# Shaping an antibody against a CDGSH-type zinc finger

How can one binding surface satisfy exposed hydrophobic side chains, charges of both signs and glycine-containing loops whose main handholds are backbone atoms? That is the chemical problem posed by this site on a CDGSH-type zinc finger protein from Actinomycetes. The binder is an antibody Fv. Every structure and binding effect described here is computed, and none is measured.

Target sequence: MTDDSAPEANSQTKPTTIKTVDNGPLQIKGAAQLVDHDGNSYDTGKTIFLCRCGESRNKPFCDGSHAKVGFVAGQRAAAAEQAQDA

Starting design: VH: QVQLQESGPGLVKPSETLSLTCTVSGGSLEYDEWSWIRQPPGKGLEWIGYIYLEAIINYNPSLKSRVTISVDTAKNQFSLNLNSVTAADTAVYYCARGGSIKVPSGRVFYIIDVWGQGTPVTVSS VL: DIVMTQSPLSLPVTPGEPASMSCRSSQSVVNRYGYNLLDWYLQKPGQSPQLLIYLASNRFSGVSDRFSGSGSGTNFTLKISRVEAEDVGVYYCMQNFDFPYTFGPGTKVDIK

The two are predicted to dock like this:
Amino acid sequence: MTDDSAPEANSQTKPTTIKTVDNGPLQIKGAAQLVDHDGNSYDTGKTIFLCRCGESRNKPFCDGSHAKVGFVAGQRAAAAEQAQDA
Amino acid sequence: QVQLQESGPGLVKPSETLSLTCTVSGGSLEYDEWSWIRQPPGKGLEWIGYIYLEAIINYNPSLKSRVTISVDTAKNQFSLNLNSVTAADTAVYYCARGGSIKVPSGRVFYIIDVWGQGTPVTVSS
Amino acid sequence: DIVMTQSPLSLPVTPGEPASMSCRSSQSVVNRYGYNLLDWYLQKPGQSPQLLIYLASNRFSGVSDRFSGSGSGTNFTLKISRVEAEDVGVYYCMQNFDFPYTFGPGTKVDIK
């Protein structure tokens, strides 16, 4: 009898995902610690929404300000590969 | 063609909680701004608040202590709870979508572009 | 809160003639990129509001070219070039420049 379900990392953590929401924040799901310049931790929920438009009045968190300035960010990962092929 | 439909009780007793649900069809809740707006009888419109990405919330400060907006993505619904109601909360309640609109410069704005049909709520003993 | 005012509050109109109404905000609603965060809605009798004009001057899809919006900063105007019976209702301006979003009191358009 061999049990080849061999112990992968005993602390198997789901990879943290960072999604670039079109025209909006970075959305972070999974284990993450957000710290300020001095290393102090922010209190966060299970999902973290970070400003990438630079306009939030509650930085680093998204507060919806991207909608008021018409922020645009719709890049797709495949577009970088297309540019390399040209 | 996104469509919105409010549902909930039309009569609520003072001091109780008003609970409404908006069912969204023909589109996903995930990336738009989802608002509640109310209109007292014979009066104008008052924005209550919105929810974006299930968690980014802005409330009208006049109601912030009593209001909760939440999302149920499994049911494609978002909801309004308003605690401790009084006769002043009597109104037609609308749910609405802030959909994205691209202008010629390429910028993308969120504009309230779809409204539910509204549901009247009376607060009375 | 940004206070929105509208004038006139009641606007009797004759079909076929032009109509004009104004909206004023208590502070500027133009963002730093020059966009006026001011939208216009029509609420026809017994109906929910519908979007007419967004960002002060852009007609929403499907809205008649009889409607036009103009203005900047704190003063905005909605014009109907030729009023039709279906234009009856209450016209609201709304700012979404700052929270809370606020509506004007409405201009009620009615046929004489």

H: and L: mark the antibody's heavy and light chains, and unprefixed residues belong to the target. Numbering runs sequentially along each chain, not by an antibody scheme. Each candidate is made from, and compared with, the incumbent, the best design so far.

## L:Asn96→Ala

Problem: What follows from trimming this CDR-L3 amide to a methyl group?

Solution: Predicted binding is essentially unchanged, and the starting design remains the incumbent. Both residues only graze Lys68, so the amide appears to contribute little.

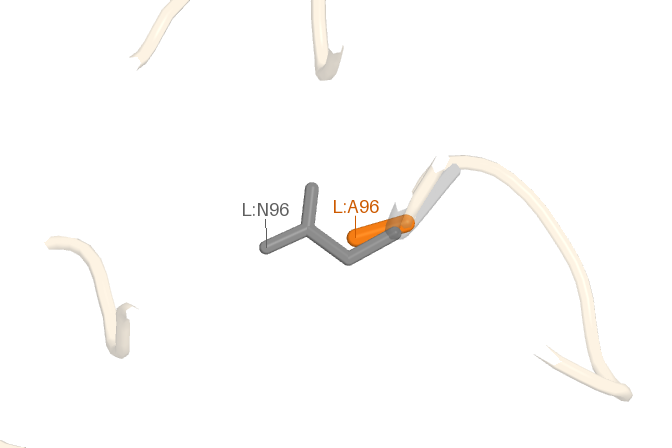
L:Asn96→Ala is shown with the old side chain gray and the new one orange; target residues, blue in these close-ups, are too distant to be drawn here. These views use one predicted model apiece and draw its polar contacts as dashes; a bond that most other predictions lack is treated as absent in the text.

## H:Ile56→Phe

Problem: How does an aromatic ring compare with a branched side chain in CDR-H2?

Solution: Predicted affinity is higher, and H:Phe56 is carried forward. Isoleucine packs against Phe49, Cys62 and Asp63; phenylalanine keeps all three and reaches Gly64. A flat ring plausibly covers more of this surface, where glycine leaves the backbone exposed. Elsewhere, L:Tyr33 gains a hydrogen bond to Glu55, while H:Asn58 loses one to the Asp63 backbone.

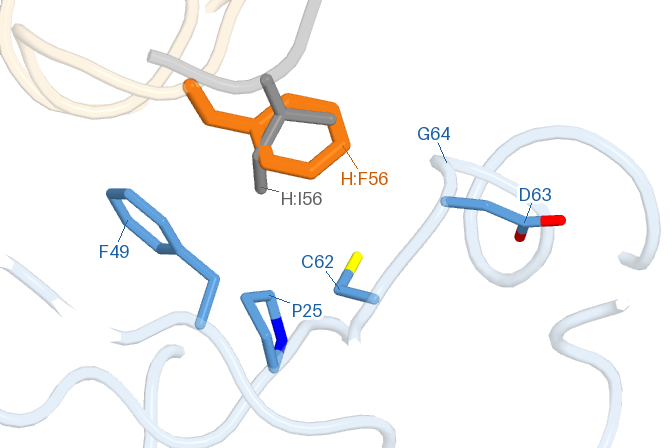
H:Ile56→Phe is shown with target Pro25, Phe49, Cys62, Asp63 and Gly64.

## H:Leu53→Phe and H:Phe56→Val

Problem: What if CDR-H2 gains a ring at one position and gives one up at another?

Solution: Predicted binding is reduced, so the incumbent stays. H:Leu53 rests on Val21, Pro25 and Phe49, but phenylalanine keeps only Phe49. H:Val56 no longer reaches Gly64. The salt bridge from H:Glu30 to Lys19 also disappears, and other hydrogen bonds rearrange. Both positions lose packing, so neither substitution can be blamed alone.

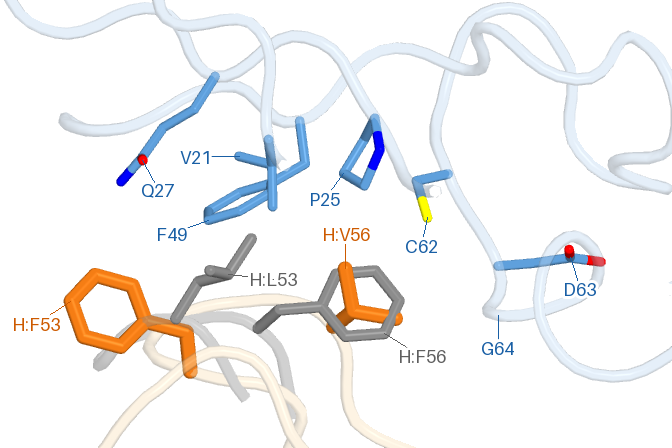
H:Leu53→Phe and H:Phe56→Val are shown with target Val21, Pro25, Gln27, Phe49, Cys62, Asp63 and Gly64.

## H:Tyr31→Asn

Problem: What does a small polar residue do in place of this CDR-H1 tyrosine?

Solution: Predicted affinity stays about level, and the substitution is not kept. Tyrosine hydrogen-bonds to Lys19 and packs against Val21, whereas asparagine merely brushes Val21. The H:Glu30 salt bridge to Lys19 is lost too. These interactions seem dispensable, perhaps because water can replace them.

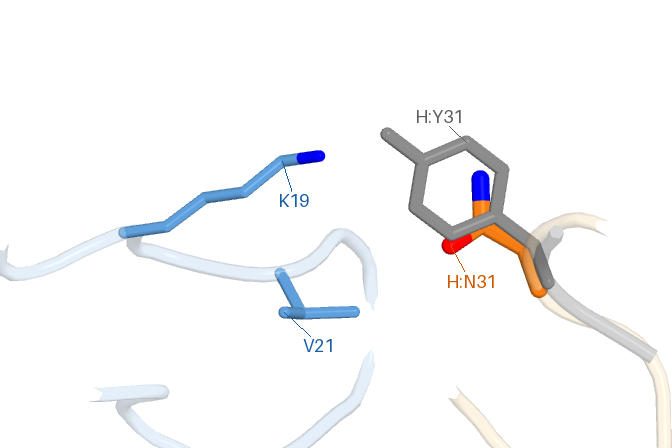
H:Tyr31→Asn is shown with target Lys19 and Val21.

## H:Val108→Asp

Problem: How does a negative charge fare at this CDR-H3 position?

Solution: It is predicted to destabilize the complex severely and is discarded. Valine packs against Asn23 and Val72 and shares a backbone hydrogen bond with Gly70. With aspartate, no reliable binding arrangement emerges. A likely cause is the cost of stripping water from a carboxylate that has no compensating partner.

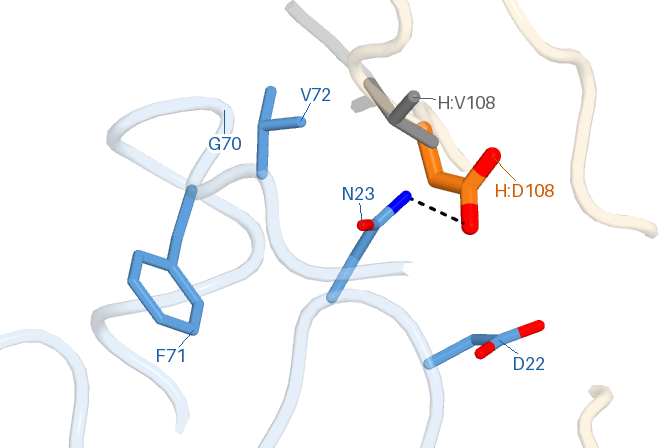
H:Val108→Asp is shown with target Asp22, Asn23, Gly70, Phe71 and Val72.

## H:Leu53→Trp

Problem: What does the largest aromatic side chain do here in CDR-H2?

Solution: Predicted affinity is much lower, and leucine stays. Tryptophan touches Phe49 but gives up Val21 and Pro25, and H:Phe56 loses its own contact with Phe49. H:Tyr31 gains a hydrogen bond to Gln27 as the H:Glu30 salt bridge breaks. The indole seems too bulky for leucine's place and probably disturbs its neighbours.

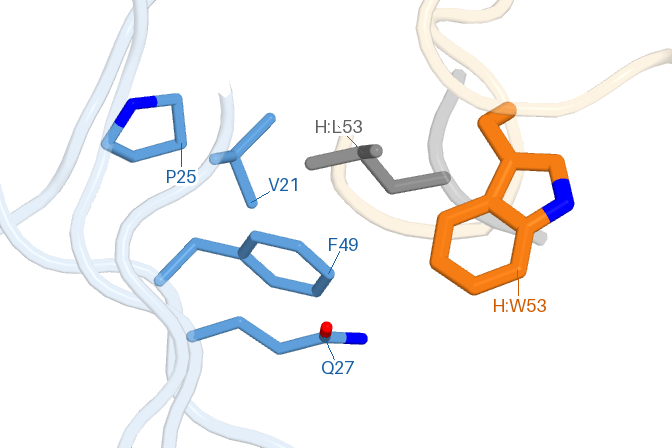
H:Leu53→Trp is shown with target Val21, Pro25, Gln27 and Phe49.

## H:Tyr50→Lys and L:Asn96→Asp

Problem: What comes of adding opposite charges to CDR-H2 and CDR-L3?

Solution: Predicted binding is reduced, and neither is kept. H:Tyr50 grazes Gly64, while lysine finds no lasting target contact. L:Asp96, like asparagine, only skims Lys68 and forms no salt bridge. H:Val108 also loses Val72. Poorly paired charges may be the cost, but the two effects cannot be separated.

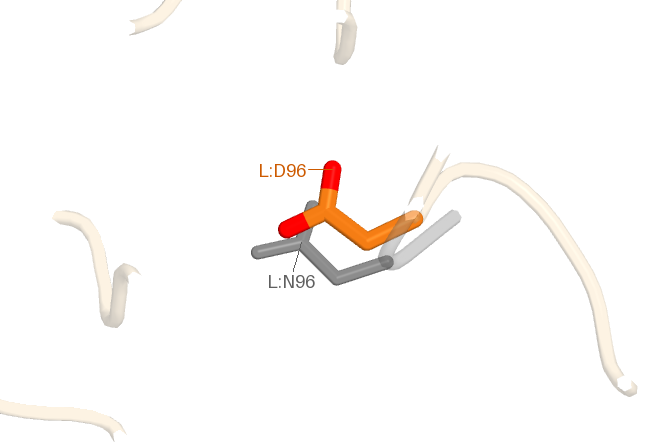
L:Asn96→Asp is shown, with no target residue close enough to be drawn.

## H:Tyr50→Phe

Problem: What happens when this CDR-H2 tyrosine loses just its hydroxyl?

Solution: Predicted binding is effectively unchanged, leaving the incumbent in place. The faint contact with Gly64 vanishes, suggesting that neither it nor the hydroxyl matters much.

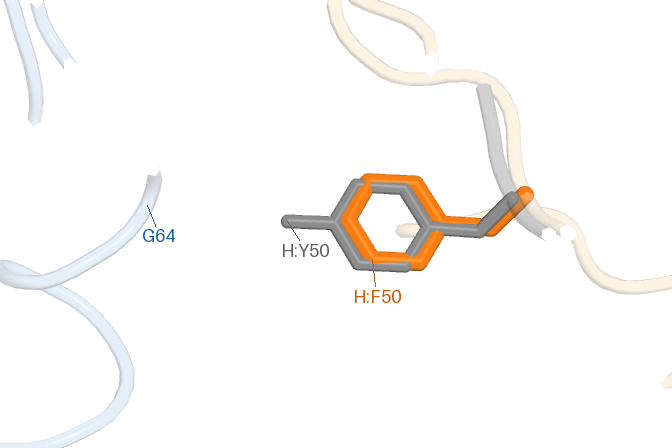
H:Tyr50→Phe is shown with target Gly64.

## H:Leu53→Phe and H:Phe56→Tyr

Problem: How does CDR-H2 fare with rings at both positions?

Solution: The pair is predicted to destabilize the complex and is set aside. H:Phe53 leaves Val21 and Pro25 and only brushes Gln27 and Phe49. H:Tyr56 keeps Cys62, Asp63 and Gly64 but trades Phe49 for His66. Nearby, H:Tyr52 shifts its packing from Pro25 and His66 to Phe49. The loop appears to be reseated, and either substitution could contribute, although every aromatic tried at H:53 loses Val21 and Pro25.

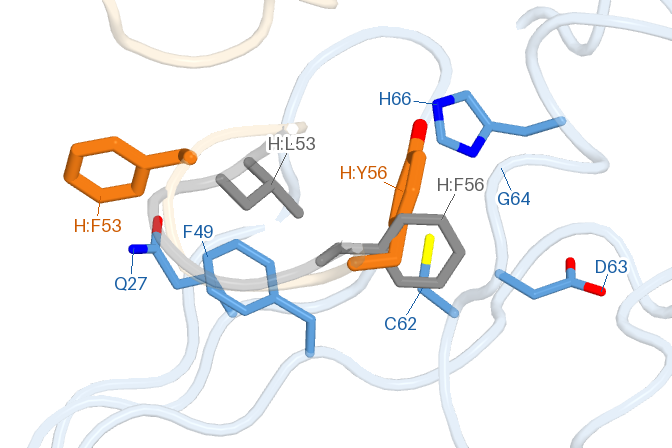
H:Leu53→Phe and H:Phe56→Tyr are shown, with the old binder laid onto the new pose, beside target Gln27, Phe49, Cys62, Asp63, Gly64 and His66.

## H:Val108→Pro

Problem: What is the effect of constraining the CDR-H3 backbone with proline?

Solution: Predicted binding is improved, and H:Pro108 joins H:Phe56 in the incumbent. Proline, which has no amide hydrogen, gives up valine's backbone bond to Gly70 and its contact with Val72, packing instead against Asn23, Gly70 and Phe71. H:Arg107 gains a hydrogen bond to the Gly70 backbone, and L:Tyr101 packs against Lys68. A compact nonpolar ring may both fit this surface and steady the loop.

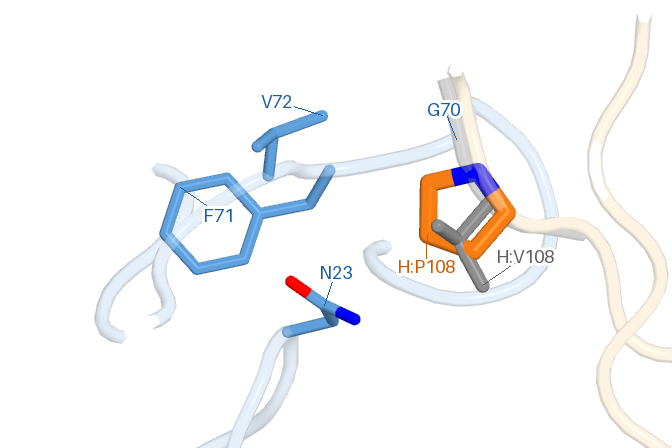
H:Val108→Pro is shown with target Asn23, Gly70, Phe71 and Val72.

## H:Phe56→Arg

Problem: How does a long, positively charged side chain compare with this CDR-H2 ring?

Solution: Predicted affinity is lower, so phenylalanine stays. Arginine still packs against Phe49 and hydrogen-bonds to the Cys62 backbone, but it loses the packing along Cys62, Asp63 and Gly64 and makes no salt bridge with Asp63. Broad nonpolar coverage appears to be worth more here than the new bond.

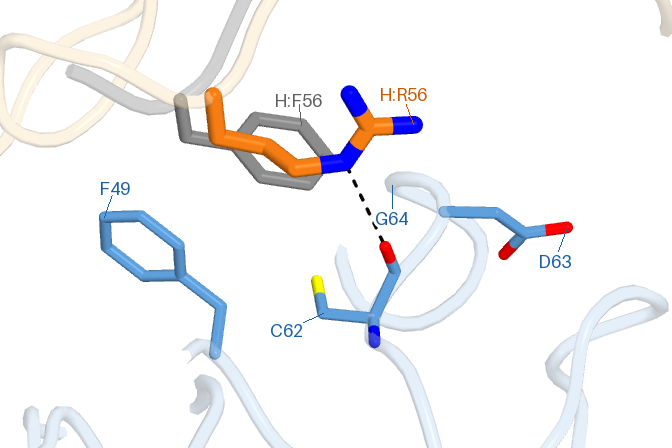
H:Phe56→Arg is shown with target Phe49, Cys62, Asp63 and Gly64.

## H:Ala55→Gly and H:Phe109→Ile

Problem: What results from shrinking one residue in CDR-H2 and another in CDR-H3?

Solution: Predicted binding is sharply reduced, and the candidate is dropped. In the incumbent, H:Ala55 touches Phe49 and H:Phe109 lies along Lys68, Val69 and Gly70. The candidate has no dependable modelled pose. Lost packing or a looser glycine backbone could be responsible, but neither substitution is tested alone.

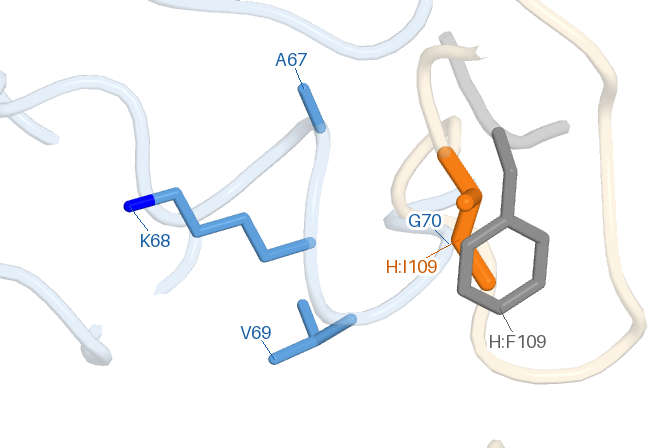
H:Phe109→Ile is shown, with the variant laid onto the earlier design's pose, beside target Ala67, Lys68, Val69 and Gly70.

## H:Gly106→Tyr

Problem: What happens when a CDR-H3 glycine acquires a large side chain?

Solution: Predicted affinity is far lower, and glycine is retained. Both residues just graze Val72, and H:Tyr52 loses its hydrogen bond to His66. The contacts hardly explain so large an effect; the loop may need a backbone shape that glycine adopts more easily.

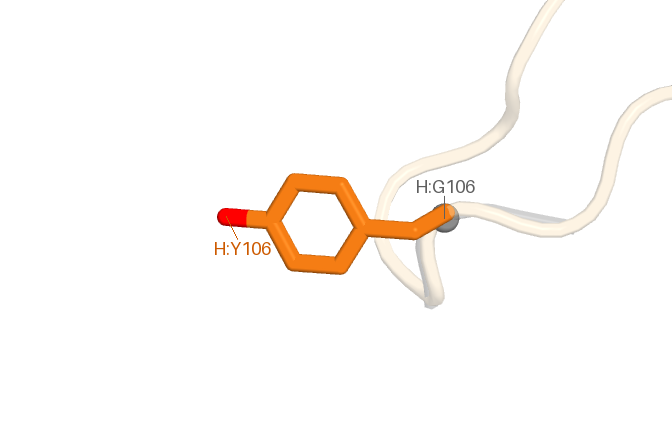
H:Gly106→Tyr is shown, with no target residue close enough to be drawn.

## H:Arg107→Thr

Problem: How does a short, neutral side chain serve in place of this CDR-H3 arginine?

Solution: The substitution is predicted to destabilize the complex greatly, so arginine stays. It hydrogen-bonds to the backbone of Val69 and Gly70 and packs against Gly70, whereas threonine yields no trustworthy pose. Threonine probably lacks the reach and hydrogen-bond donors to hold this target loop.

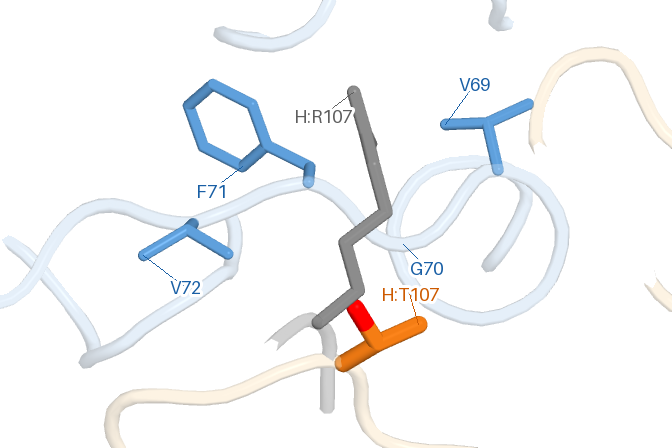
H:Arg107→Thr is shown with target Val69, Gly70, Phe71 and Val72.

## H:Tyr110→Lys and L:Asn96→Tyr

Problem: What follows when CDR-H3 gives up a tyrosine and CDR-L3 gains one?

Solution: Predicted binding is improved, and both substitutions enter the incumbent. H:Lys110 keeps tyrosine's packing against Ala67 and adds a backbone-to-backbone hydrogen bond with it. Where asparagine only grazes Lys68, L:Tyr96 hydrogen-bonds to it through its own backbone. H:Pro108 now reaches Val72 and L:Tyr33 packs against Glu55, although H:Arg107 loses its Val69 bond and L:Phe99 leaves Lys68. Both new bonds use the binder's backbone, which suggests better seating of the loops, but neither substitution can be credited alone.

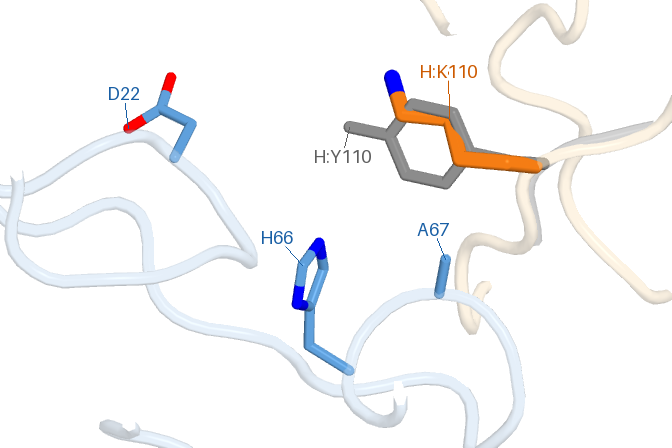
H:Tyr110→Lys is shown with target Asp22, His66 and Ala67.

## The resulting design

The best design overall carries H:Ile56→Phe, H:Val108→Pro, H:Tyr110→Lys and L:Asn96→Tyr. Its predicted binding is far better than the starting design's, and its interface is modelled with confidence.

Final design: VH: QVQLQESGPGLVKPSETLSLTCTVSGGSLEYDEWSWIRQPPGKGLEWIGYIYLEAFINYNPSLKSRVTISVDTAKNQFSLNLNSVTAADTAVYYCARGGSIKVPSGRPFKIIDVWGQGTPVTVSS VL: DIVMTQSPLSLPVTPGEPASMSCRSSQSVVNRYGYNLLDWYLQKPGQSPQLLIYLASNRFSGVSDRFSGSGSGTNFTLKISRVEAEDVGVYYCMQYFDFPYTFGPGTKVDIK

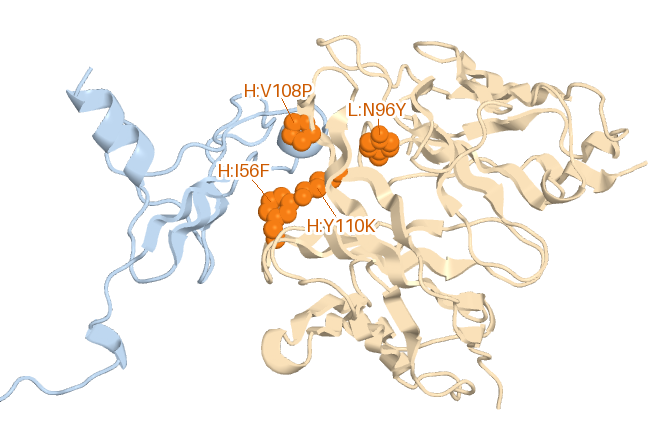
The whole final complex is shown with the target pale blue, the binder pale orange and the side chains that differ from the start as orange spheres.

## What this target wants from a binder

The predictions favor closely fitted nonpolar side chains around Phe49: leucine at H:53 to span Val21, Pro25 and Phe49, and phenylalanine at H:56 to extend along Cys62 to Gly64. The best design also keeps H:Ala55 against Phe49 and H:Tyr52 against Pro25 and His66.

Along Ala67 to Val72, they favor a CDR-H3 that complements the target's backbone, with glycine at H:106, a long hydrogen-bond donor such as arginine at H:107 and compact proline at H:108. H:Phe109 supplies further packing, while H:Lys110 and L:Tyr96 are supported only as a pair.

Modelled salt bridges join H:Glu30 to Lys19, H:Glu54 to Lys29, L:Arg32 to Glu55 and L:Asp98 to Arg57. The first appears dispensable, and the others are not tested directly.

The predictions argue against aromatic bulk at H:53 or H:106, arginine at H:56, aspartate at H:108 and threonine at H:107. They also disfavor shrinking H:55 and H:109 together, or pairing H:Lys50 with L:Asp96, where neither charge finds a firm target partner.